# A minibinder for a Bacteroidales pyrophosphokinase

The starting design was a 63-residue minibinder, modelled with three β-strands lying against its target, 2-amino-4-hydroxy-6-hydroxymethyldihydropteridine pyrophosphokinase from Bacteroidales. All structures and changes in binding described here were computed, and none was measured in the laboratory.

Target sequence: MALAIVGLGSNKGHRRSIIERAVALISRIPDIYEFRCSELMETEPWGFESDNKFLNACVAFETDMPPEVLFGKLQEIERSISEASHRDSTGRYVDREIDIDFIAYGTQRVSLPGLILPHPRAMLRDFVMIPFEEIAPGLCAEIKSMTTDNSL

Starting binder sequence: QNSGGYEVVLVPIPGQDKYRVIVFRPRGTSVKVEVYDIKEEETKNLPEDVQPEVRRLFKEFLQ

Modelled complex:
């Protein structure tokens, strides 16, 4: 089994209910164990990206599911929530209400098309690392150590 | 305590005689989240304020 870490964020619409729905849907993925969810917390947007504050959380769970299969399920969940809010009555795209990011799969390094673990940008973002540390402090420390290593 | 309402999601765990209880508790600008994996008979092990709602959900879900 590996401990999977998934980041959740929303800055539009009913952010709390959107995040709560994502948590519930992820918790229903088959054969996941020791499911955990951080506090949902409001964070300030960085720079000039958005006037809206984000609501962010992390979930963690143990699984034997291969990381590429788990990634596919996370993308399906993100799409299902986003598709409910992606189109107006004319079928045009609107901005997404949810971001679901695969952050880590134990300490495994994964490099596949569209999937790089540990997530290359996660270490730069407090809105990921604070909730990650809350629910999985041991793994969080290991991942931080791996990303600051000057090894050849 | 004196927080607003809370929300509970009850999720059956596939292939197990257990349920995942997810409790969302608004706290100002944040939401505290509690997760319990329990059998139905273990509802008494949940926080006291959550127990009545979970018992109601079990009645609806299992009846």
């Amino acid at each position: 089994m590996a401990l999977a870490i998934v980041g959740l964020g929303s800055n539009k619409g009913h952010r709390r209910s959107i995040i709560e729905r994502a948590v519930a849907l992820i918790s229903r993925i088959p054969d996941i164990y020791e499911f955990r969810c951080s506090e949902l917390m409001e964070t300030e947007p960085w720079g000039f990206e958005s006037d809206n504050k984000f609501l962010n959380a992390c979930v963690a769970f143990e699984t034997d599911m291969p990381p590429e299969v788990l990634f596919g399920k996370l993308q399906e969940i993100e799409r299902s929530i986003s598709e409910a809010s992606h189109r107006d009555s004319t079928g045009r795209y609107v901005d997404r209400e949810i971001d679901i990011d695969f952050i880590a799969y134990g300490t495994q390094r994964v490099s596949l098309p569209g999937l790089i673990l540990p997530h290359p940008r996660a270490m730069l973002r407090d809105f990921v690392m604070i909730p990650f540390e809350e629910i999985a402090p041991g793994l969080c420390a290991e991942i931080k150590s791996m990303t600051t290593d000057n090894s050849l | 305590q004196n927080s607003g309402g809370y929300e509970v999601v009850l999720v059956p765990i596939p292939g197990q005689d257990k349920y995942r209880v997810i409790v969302f508790r608004p706290r100002g600008t944040s939401v505290k989240v509690e997760v319990y994996d329990i059998k139905e008979e273990e509802t008494k092990n949940l926080p006291e304020d959550v127990q009545p709602e979970v018992r109601r959900l079990f009645k609806e879900f299992l009846q």

The binder's first two strands faced a helical stretch of the target, with Glu7 near target Glu20, Val11 against Arg28, and Ile22 and Phe24 on Val23. Binder Arg20 reached the target backbone at Ser27 and Ile32. Along the third strand, binder Val31, Val33 and Val35 met target Leu40, Cys37 and Phe35, respectively.

## I22N

Binder Ile22, on the second strand, packed against target Val23. Our model estimated that I22N greatly diminished binding relative to the starting design, which remained the running best. The variant had no reliable pose. Asparagine probably suited the site poorly because its amide would shed water without finding a hydrogen-bonding partner on valine.

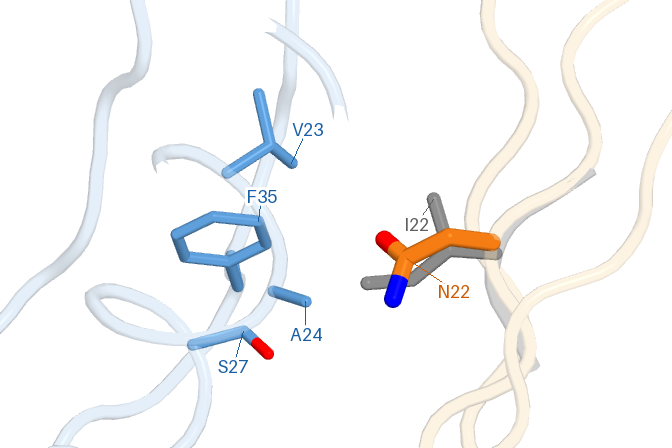
I22N is shown near target Val23, Ala24, Ser27 and Phe35, with the old side chain gray, the new one orange and target residues blue. Each close-up shows one of several predicted models, with close polar atoms joined by dashes; the text follows the consensus of the predictions, so the two can differ.

## Q16R and R20Q

Binder Gln16, in a loop, grazed target Tyr33. Binder Arg20, on the second strand, hydrogen-bonded to the backbone of Ser27 and Ile32 and lay against Phe35. The Q16R/R20Q variant's predicted binding fell far below the running best, and no dependable complex emerged. The shorter glutamine may have failed to reach the backbone carbonyls, although Q16R could also have contributed.

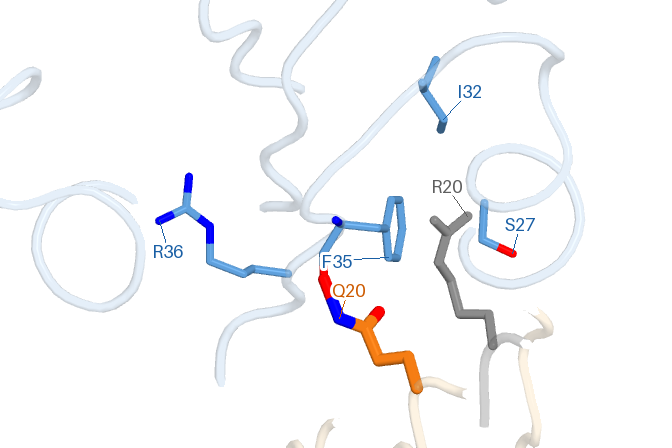
R20Q is shown with target Ser27, Ile32, Phe35 and Arg36.

## V9M and V31L

Binder Val9, on the first strand, only brushed target Ala24. Val31 packed against Arg16 and Leu40 and bonded to Leu40 backbone to backbone. With V9M and V31L, the binder was predicted to hold the target more loosely than the running best did.

Yet Leu31 kept those contacts, Met9 reached target Glu20, and binder Lys32 met Glu39. The contacts did not explain the decline, though leucine's lower preference for β-strands may have mattered.

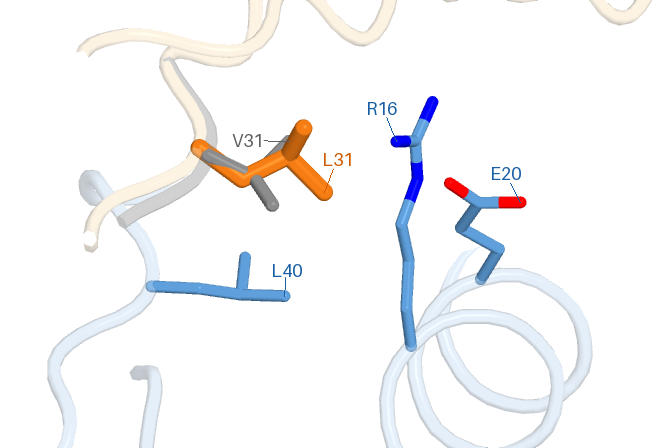
V31L is shown with target Arg16, Glu20 and Leu40.

## V9N and F24M

Binder Val9 lay at the edge of target Ala24, while the second-strand Phe24 rested on Glu20 and Val23. When V9N and F24M were applied, modelled binding weakened sharply against the running best. The binder could not be placed with confidence. Flexible methionine may have been a poor substitute for a broad, rigid ring, and asparagine may have unsettled the first strand.

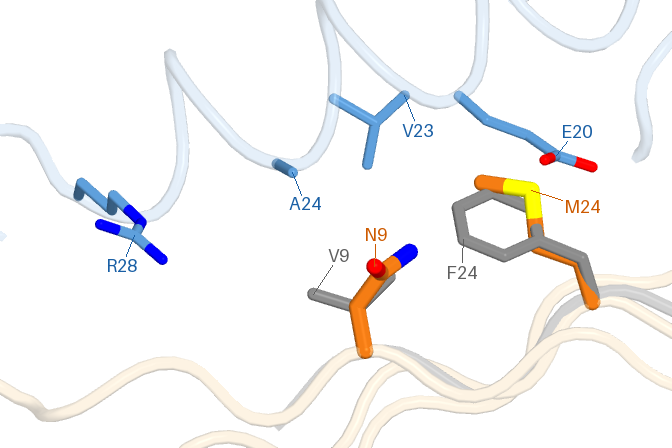
F24M and V9N are shown with target Glu20, Val23, Ala24 and Arg28.

## I22Q and F24M

Binder Ile22 and Phe24 both covered target Val23, with Phe24 also touching Glu20. The I22Q/F24M variant showed much lower predicted binding than the running best, and its pose was uncertain. Making one residue polar and the other more flexible plausibly disrupted their shared hydrophobic patch, though their separate effects were unknown.

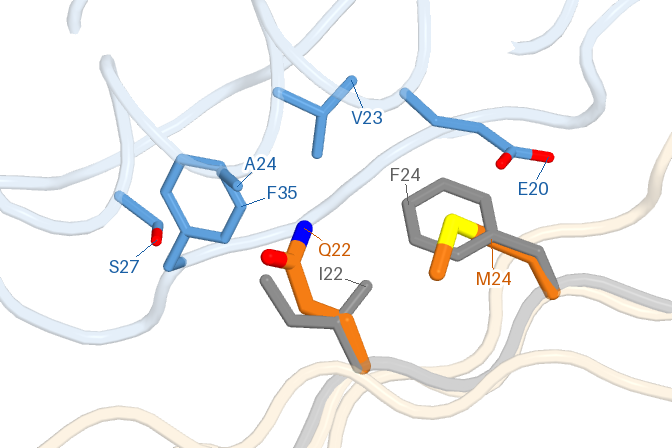
The I22Q/F24M variant is laid onto the earlier design's pose beside target Glu20, Val23, Ala24, Ser27 and Phe35.

## I22V and V31A

These edits shortened binder Ile22, over target Val23, and Val31, against Arg16 and Leu40. With both made, computed binding went down from the running best.

Val22 scarcely reached Val23, and Ala31 kept its packing and backbone bond with Leu40 but lost Arg16. Binder Phe24 and Ser30 gained contacts with Leu40, apparently too little to offset the missing nonpolar bulk. The starting design remained the running best.

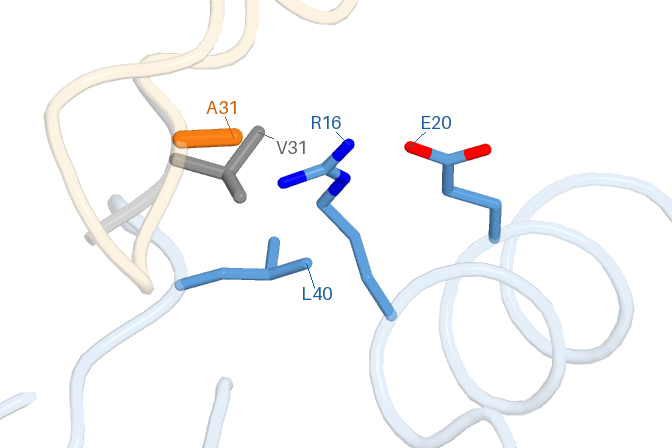
V31A is shown with target Arg16, Glu20 and Leu40.

## Q16Y

Binder Gln16 made only glancing contact with target Tyr33. Our model estimated that Q16Y left binding about level with the running best, and the edit was not kept. Tyr16 packed against Tyr33 and hydrogen-bonded to it, while binder Ser30 met Glu39. Contacts from a peripheral loop may repay little more than the cost of ordering and desolvating it.

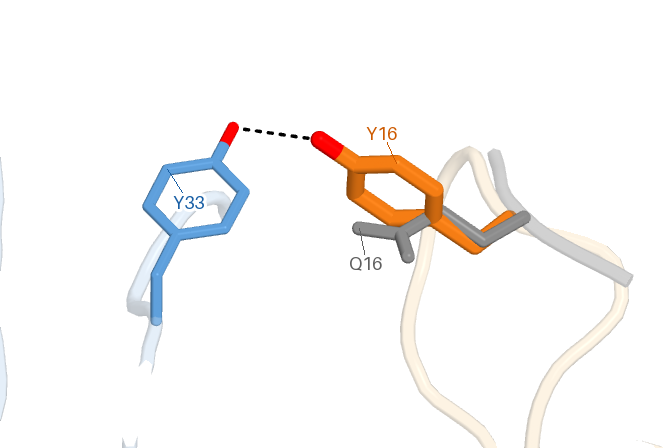
Q16Y is shown with target Tyr33.

## V11N and P26D

Binder Val11, on the first strand, packed against target Arg28, and Pro26, on the second, skimmed Arg16. The V11N/P26D variant's predicted binding outperformed the running best, so both edits were carried forward.

Asn11 stayed against Arg28, and Asp26 formed a salt bridge with Arg16. That charge pair offered the likeliest explanation, but neither edit was tested alone.

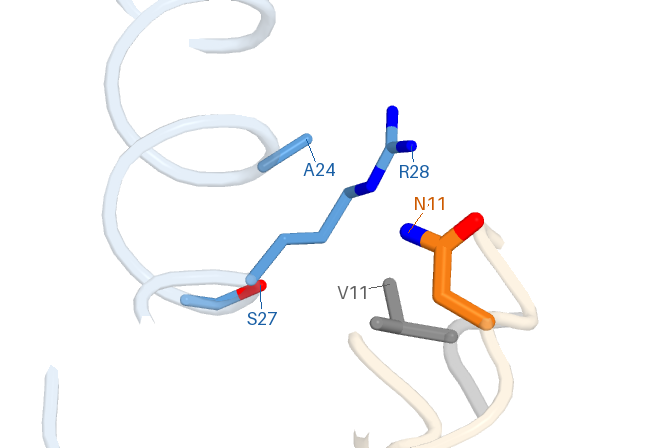
V11N is shown with target Ala24, Ser27 and Arg28.

## T29R

Binder Thr29, in a loop, lightly touched target Leu40 and Glu42. With T29R, the binder was expected to hold the target about as well as the running best, which stayed in place. Arg29 found no lasting partner despite the nearby glutamate, perhaps because its long side chain remained in solvent.

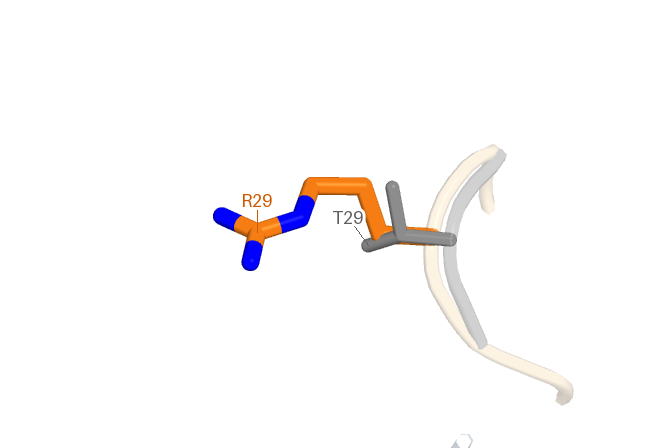
T29R is shown with no target residue close enough to draw.

## F61L

Binder Phe61 sat in the helix and had no persistent contact with the target. When F61L was applied, modelled binding strengthened over the running best, and the edit was retained. Leu61 made no lasting contact either, so the interface gave no explanation. An indirect effect through the binder's own packing was possible.

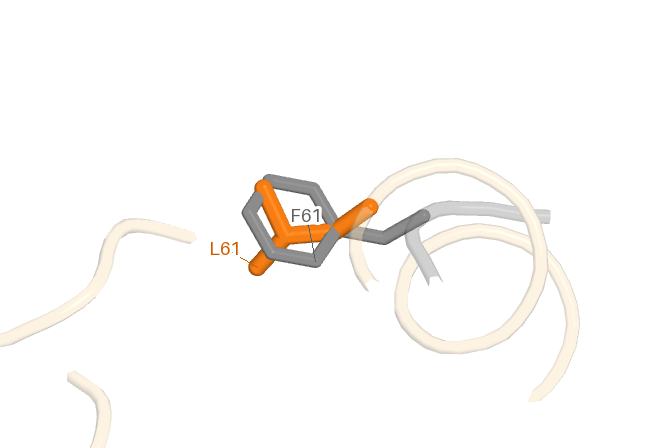
F61L is shown with no target residue close enough to draw.

## N11M and T29S

Binder Asn11 lay against target Arg28, while Thr29 brushed Leu40, Met41 and Glu42. The N11M/T29S variant showed reduced predicted binding compared with the running best and was set aside. Met11 touched Ala24 as well as Arg28, and Ser29 kept the same faint contacts, leaving no evident cause for the drop.

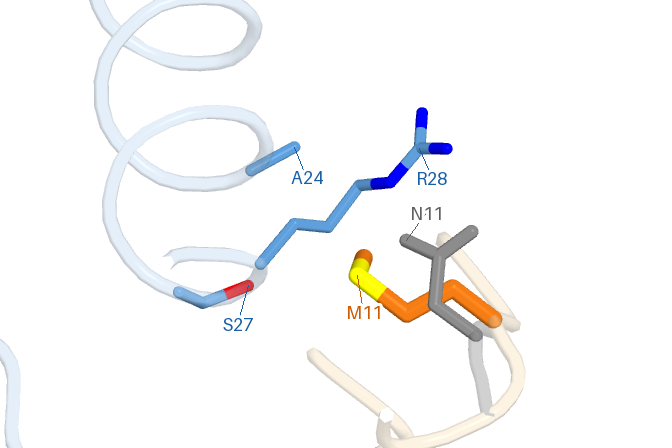
N11M is shown with target Ala24, Ser27 and Arg28.

## F24V and V31T

Binder Phe24 covered target Glu20 and Val23, and Val31 adjoined Arg16 and Leu40. With F24V and V31T, computed binding dropped far below the running best, and no credible pose remained. Valine lacks the ring's reach, while threonine has valine's shape but would put a hydroxyl beside Leu40. Either edit could have undermined the nonpolar packing.

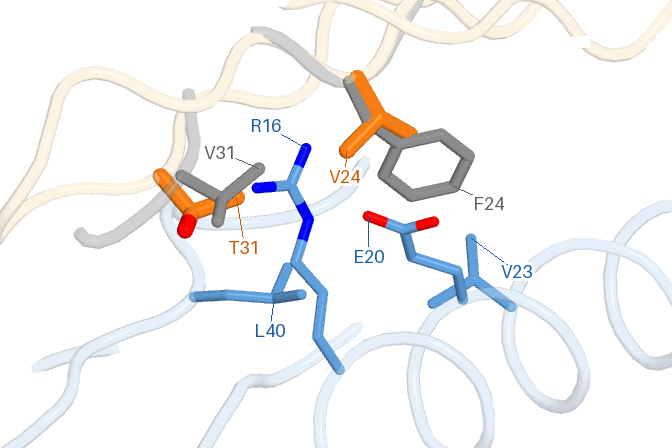
The F24V/V31T variant is laid onto the earlier design's pose beside target Arg16, Glu20, Val23 and Leu40.

## D26E and V31L

Binder Asp26 formed a salt bridge with target Arg16, which also touched Val31 alongside Leu40. Our model estimated that D26E and V31L together severely diminished binding relative to the running best.

Glu26 kept the salt bridge and packed against Arg16, while Leu31 preserved valine's contacts and added Glu20. Lost contacts could not account for the result. Two larger side chains may instead have crowded Arg16.

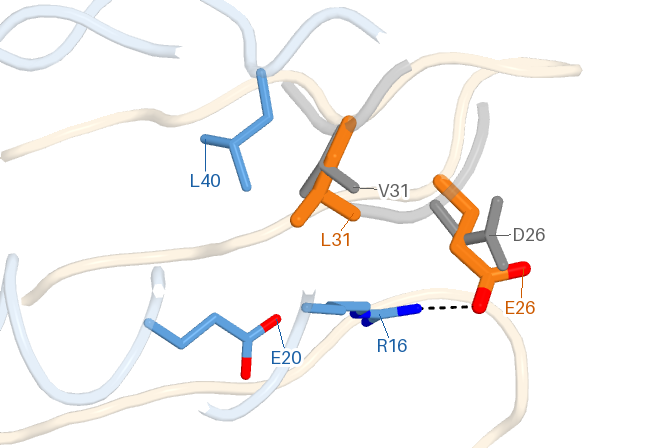
V31L and D26E are shown with target Arg16, Glu20 and Leu40.

## E40K and P52E

Neither binder Glu40, in a loop, nor Pro52, in the helix, engaged the target consistently. The E40K/P52E variant's predicted binding roughly paralleled the running best, and the pair was not adopted. Both new residues also lacked stable target contacts, which probably left their charges with little influence.

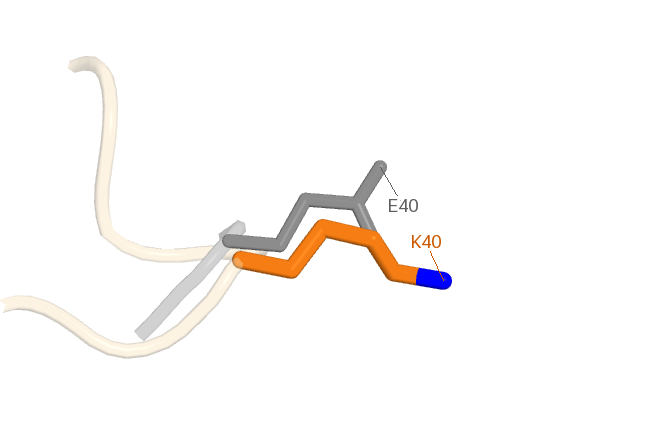
E40K is shown with no target residue close enough to draw.

## E7R and I22L

Binder Glu7, on the first strand, sat near the like-charged target Glu20. In the running best, Ile22 now only grazed Val23, Ala24, Ser27 and Phe35. With E7R and I22L, the binder was predicted to hold the target more tightly, and this design became the running best.

Arg7 replaced the repulsion with a salt bridge to Glu20. Leu22, branching farther from the backbone than isoleucine, packed against Val23, Ala24 and Phe35. Better charge pairing and a closer hydrophobic fit could each have helped.

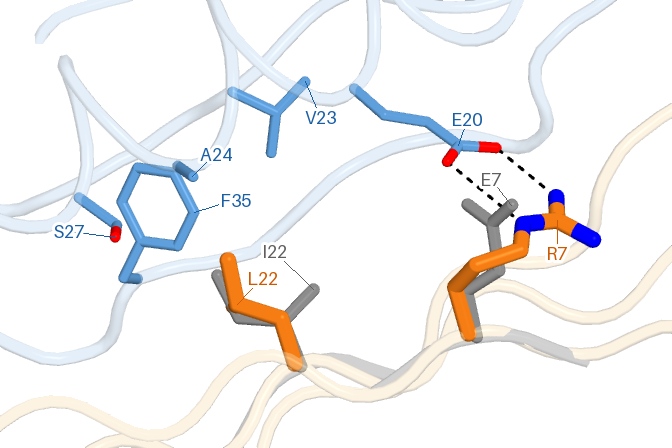
I22L and E7R are shown with target Glu20, Val23, Ala24, Ser27 and Phe35.

## V31R and V33A

On the third strand, binder Val31 packed against target Arg16 and Leu40, and Val33 against Cys37. When V31R and V33A were applied, modelled binding weakened greatly, leaving the running best unchanged.

Ala33 still touched Cys37, but Arg31 lost valine's packing and backbone pairing with Leu40, making a backbone hydrogen bond with Glu39 instead. The salt bridge from binder Asp26 to target Arg16 vanished. Binder Arg25 gained a backbone hydrogen bond with Arg16, and Lys32 contacted Glu39 and paired with Glu134. The long cation near target Arg16 may have pushed the strand into a less favorable position.

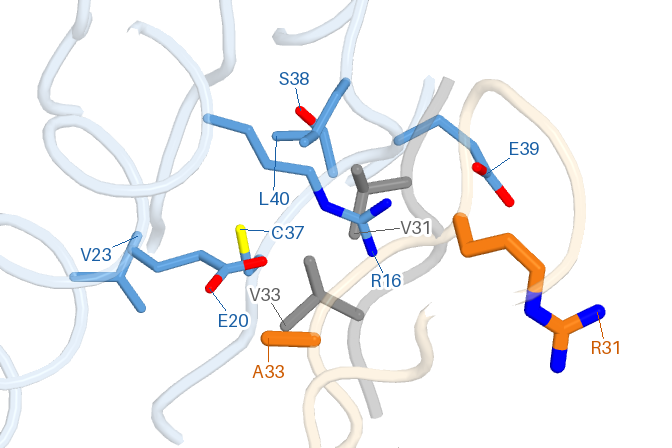
V31R and V33A are shown with target Arg16, Glu20, Val23, Cys37, Ser38, Glu39 and Leu40.

## The resulting design

The best design overall carried E7R, V11N, I22L, P26D and F61L. Its predicted binding far exceeded that of the starting design, and its interface was modelled with confidence.

Final binder sequence: QNSGGYRVVLNPIPGQDKYRVLVFRDRGTSVKVEVYDIKEEETKNLPEDVQPEVRRLFKELLQ

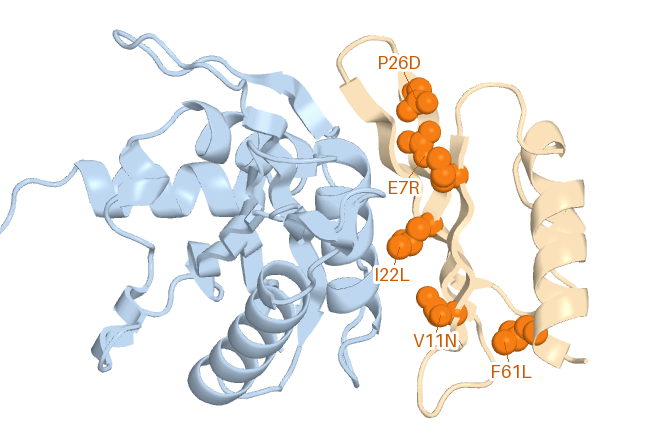
The whole complex is shown with the target pale blue, the binder pale orange and side chains that differ from the start as orange spheres.

## What the target wants from a binder

The predictions favored a hydrophobic center, with binder Leu22 against target Val23, Ala24 and Phe35, and aromatic Phe24 over Glu20 and Val23. They also favored keeping Val31 paired with target Leu40, in line with Val33 on Cys37 and Val35 on Phe35.

Around this center, the preferred design matched charges, placing binder Arg7 opposite target Glu20 and the short Asp26 opposite Arg16. Binder Arg20 bonded to the backbone at Ser27 and Ile32, Asn11 lay against Arg28, and Ser30 hydrogen-bonded to Glu39. Away from the interface, leucine was favored at binder position 61 for reasons that remained unclear.

The predictions argued against polar or smaller residues at binder position 22, and against replacing Arg20, Phe24 or Val31, although those three were only ever changed alongside another edit. Adding contacts was no guarantee of stronger predicted binding, and the loop edits at binder positions 16 and 29, made alone, offered little.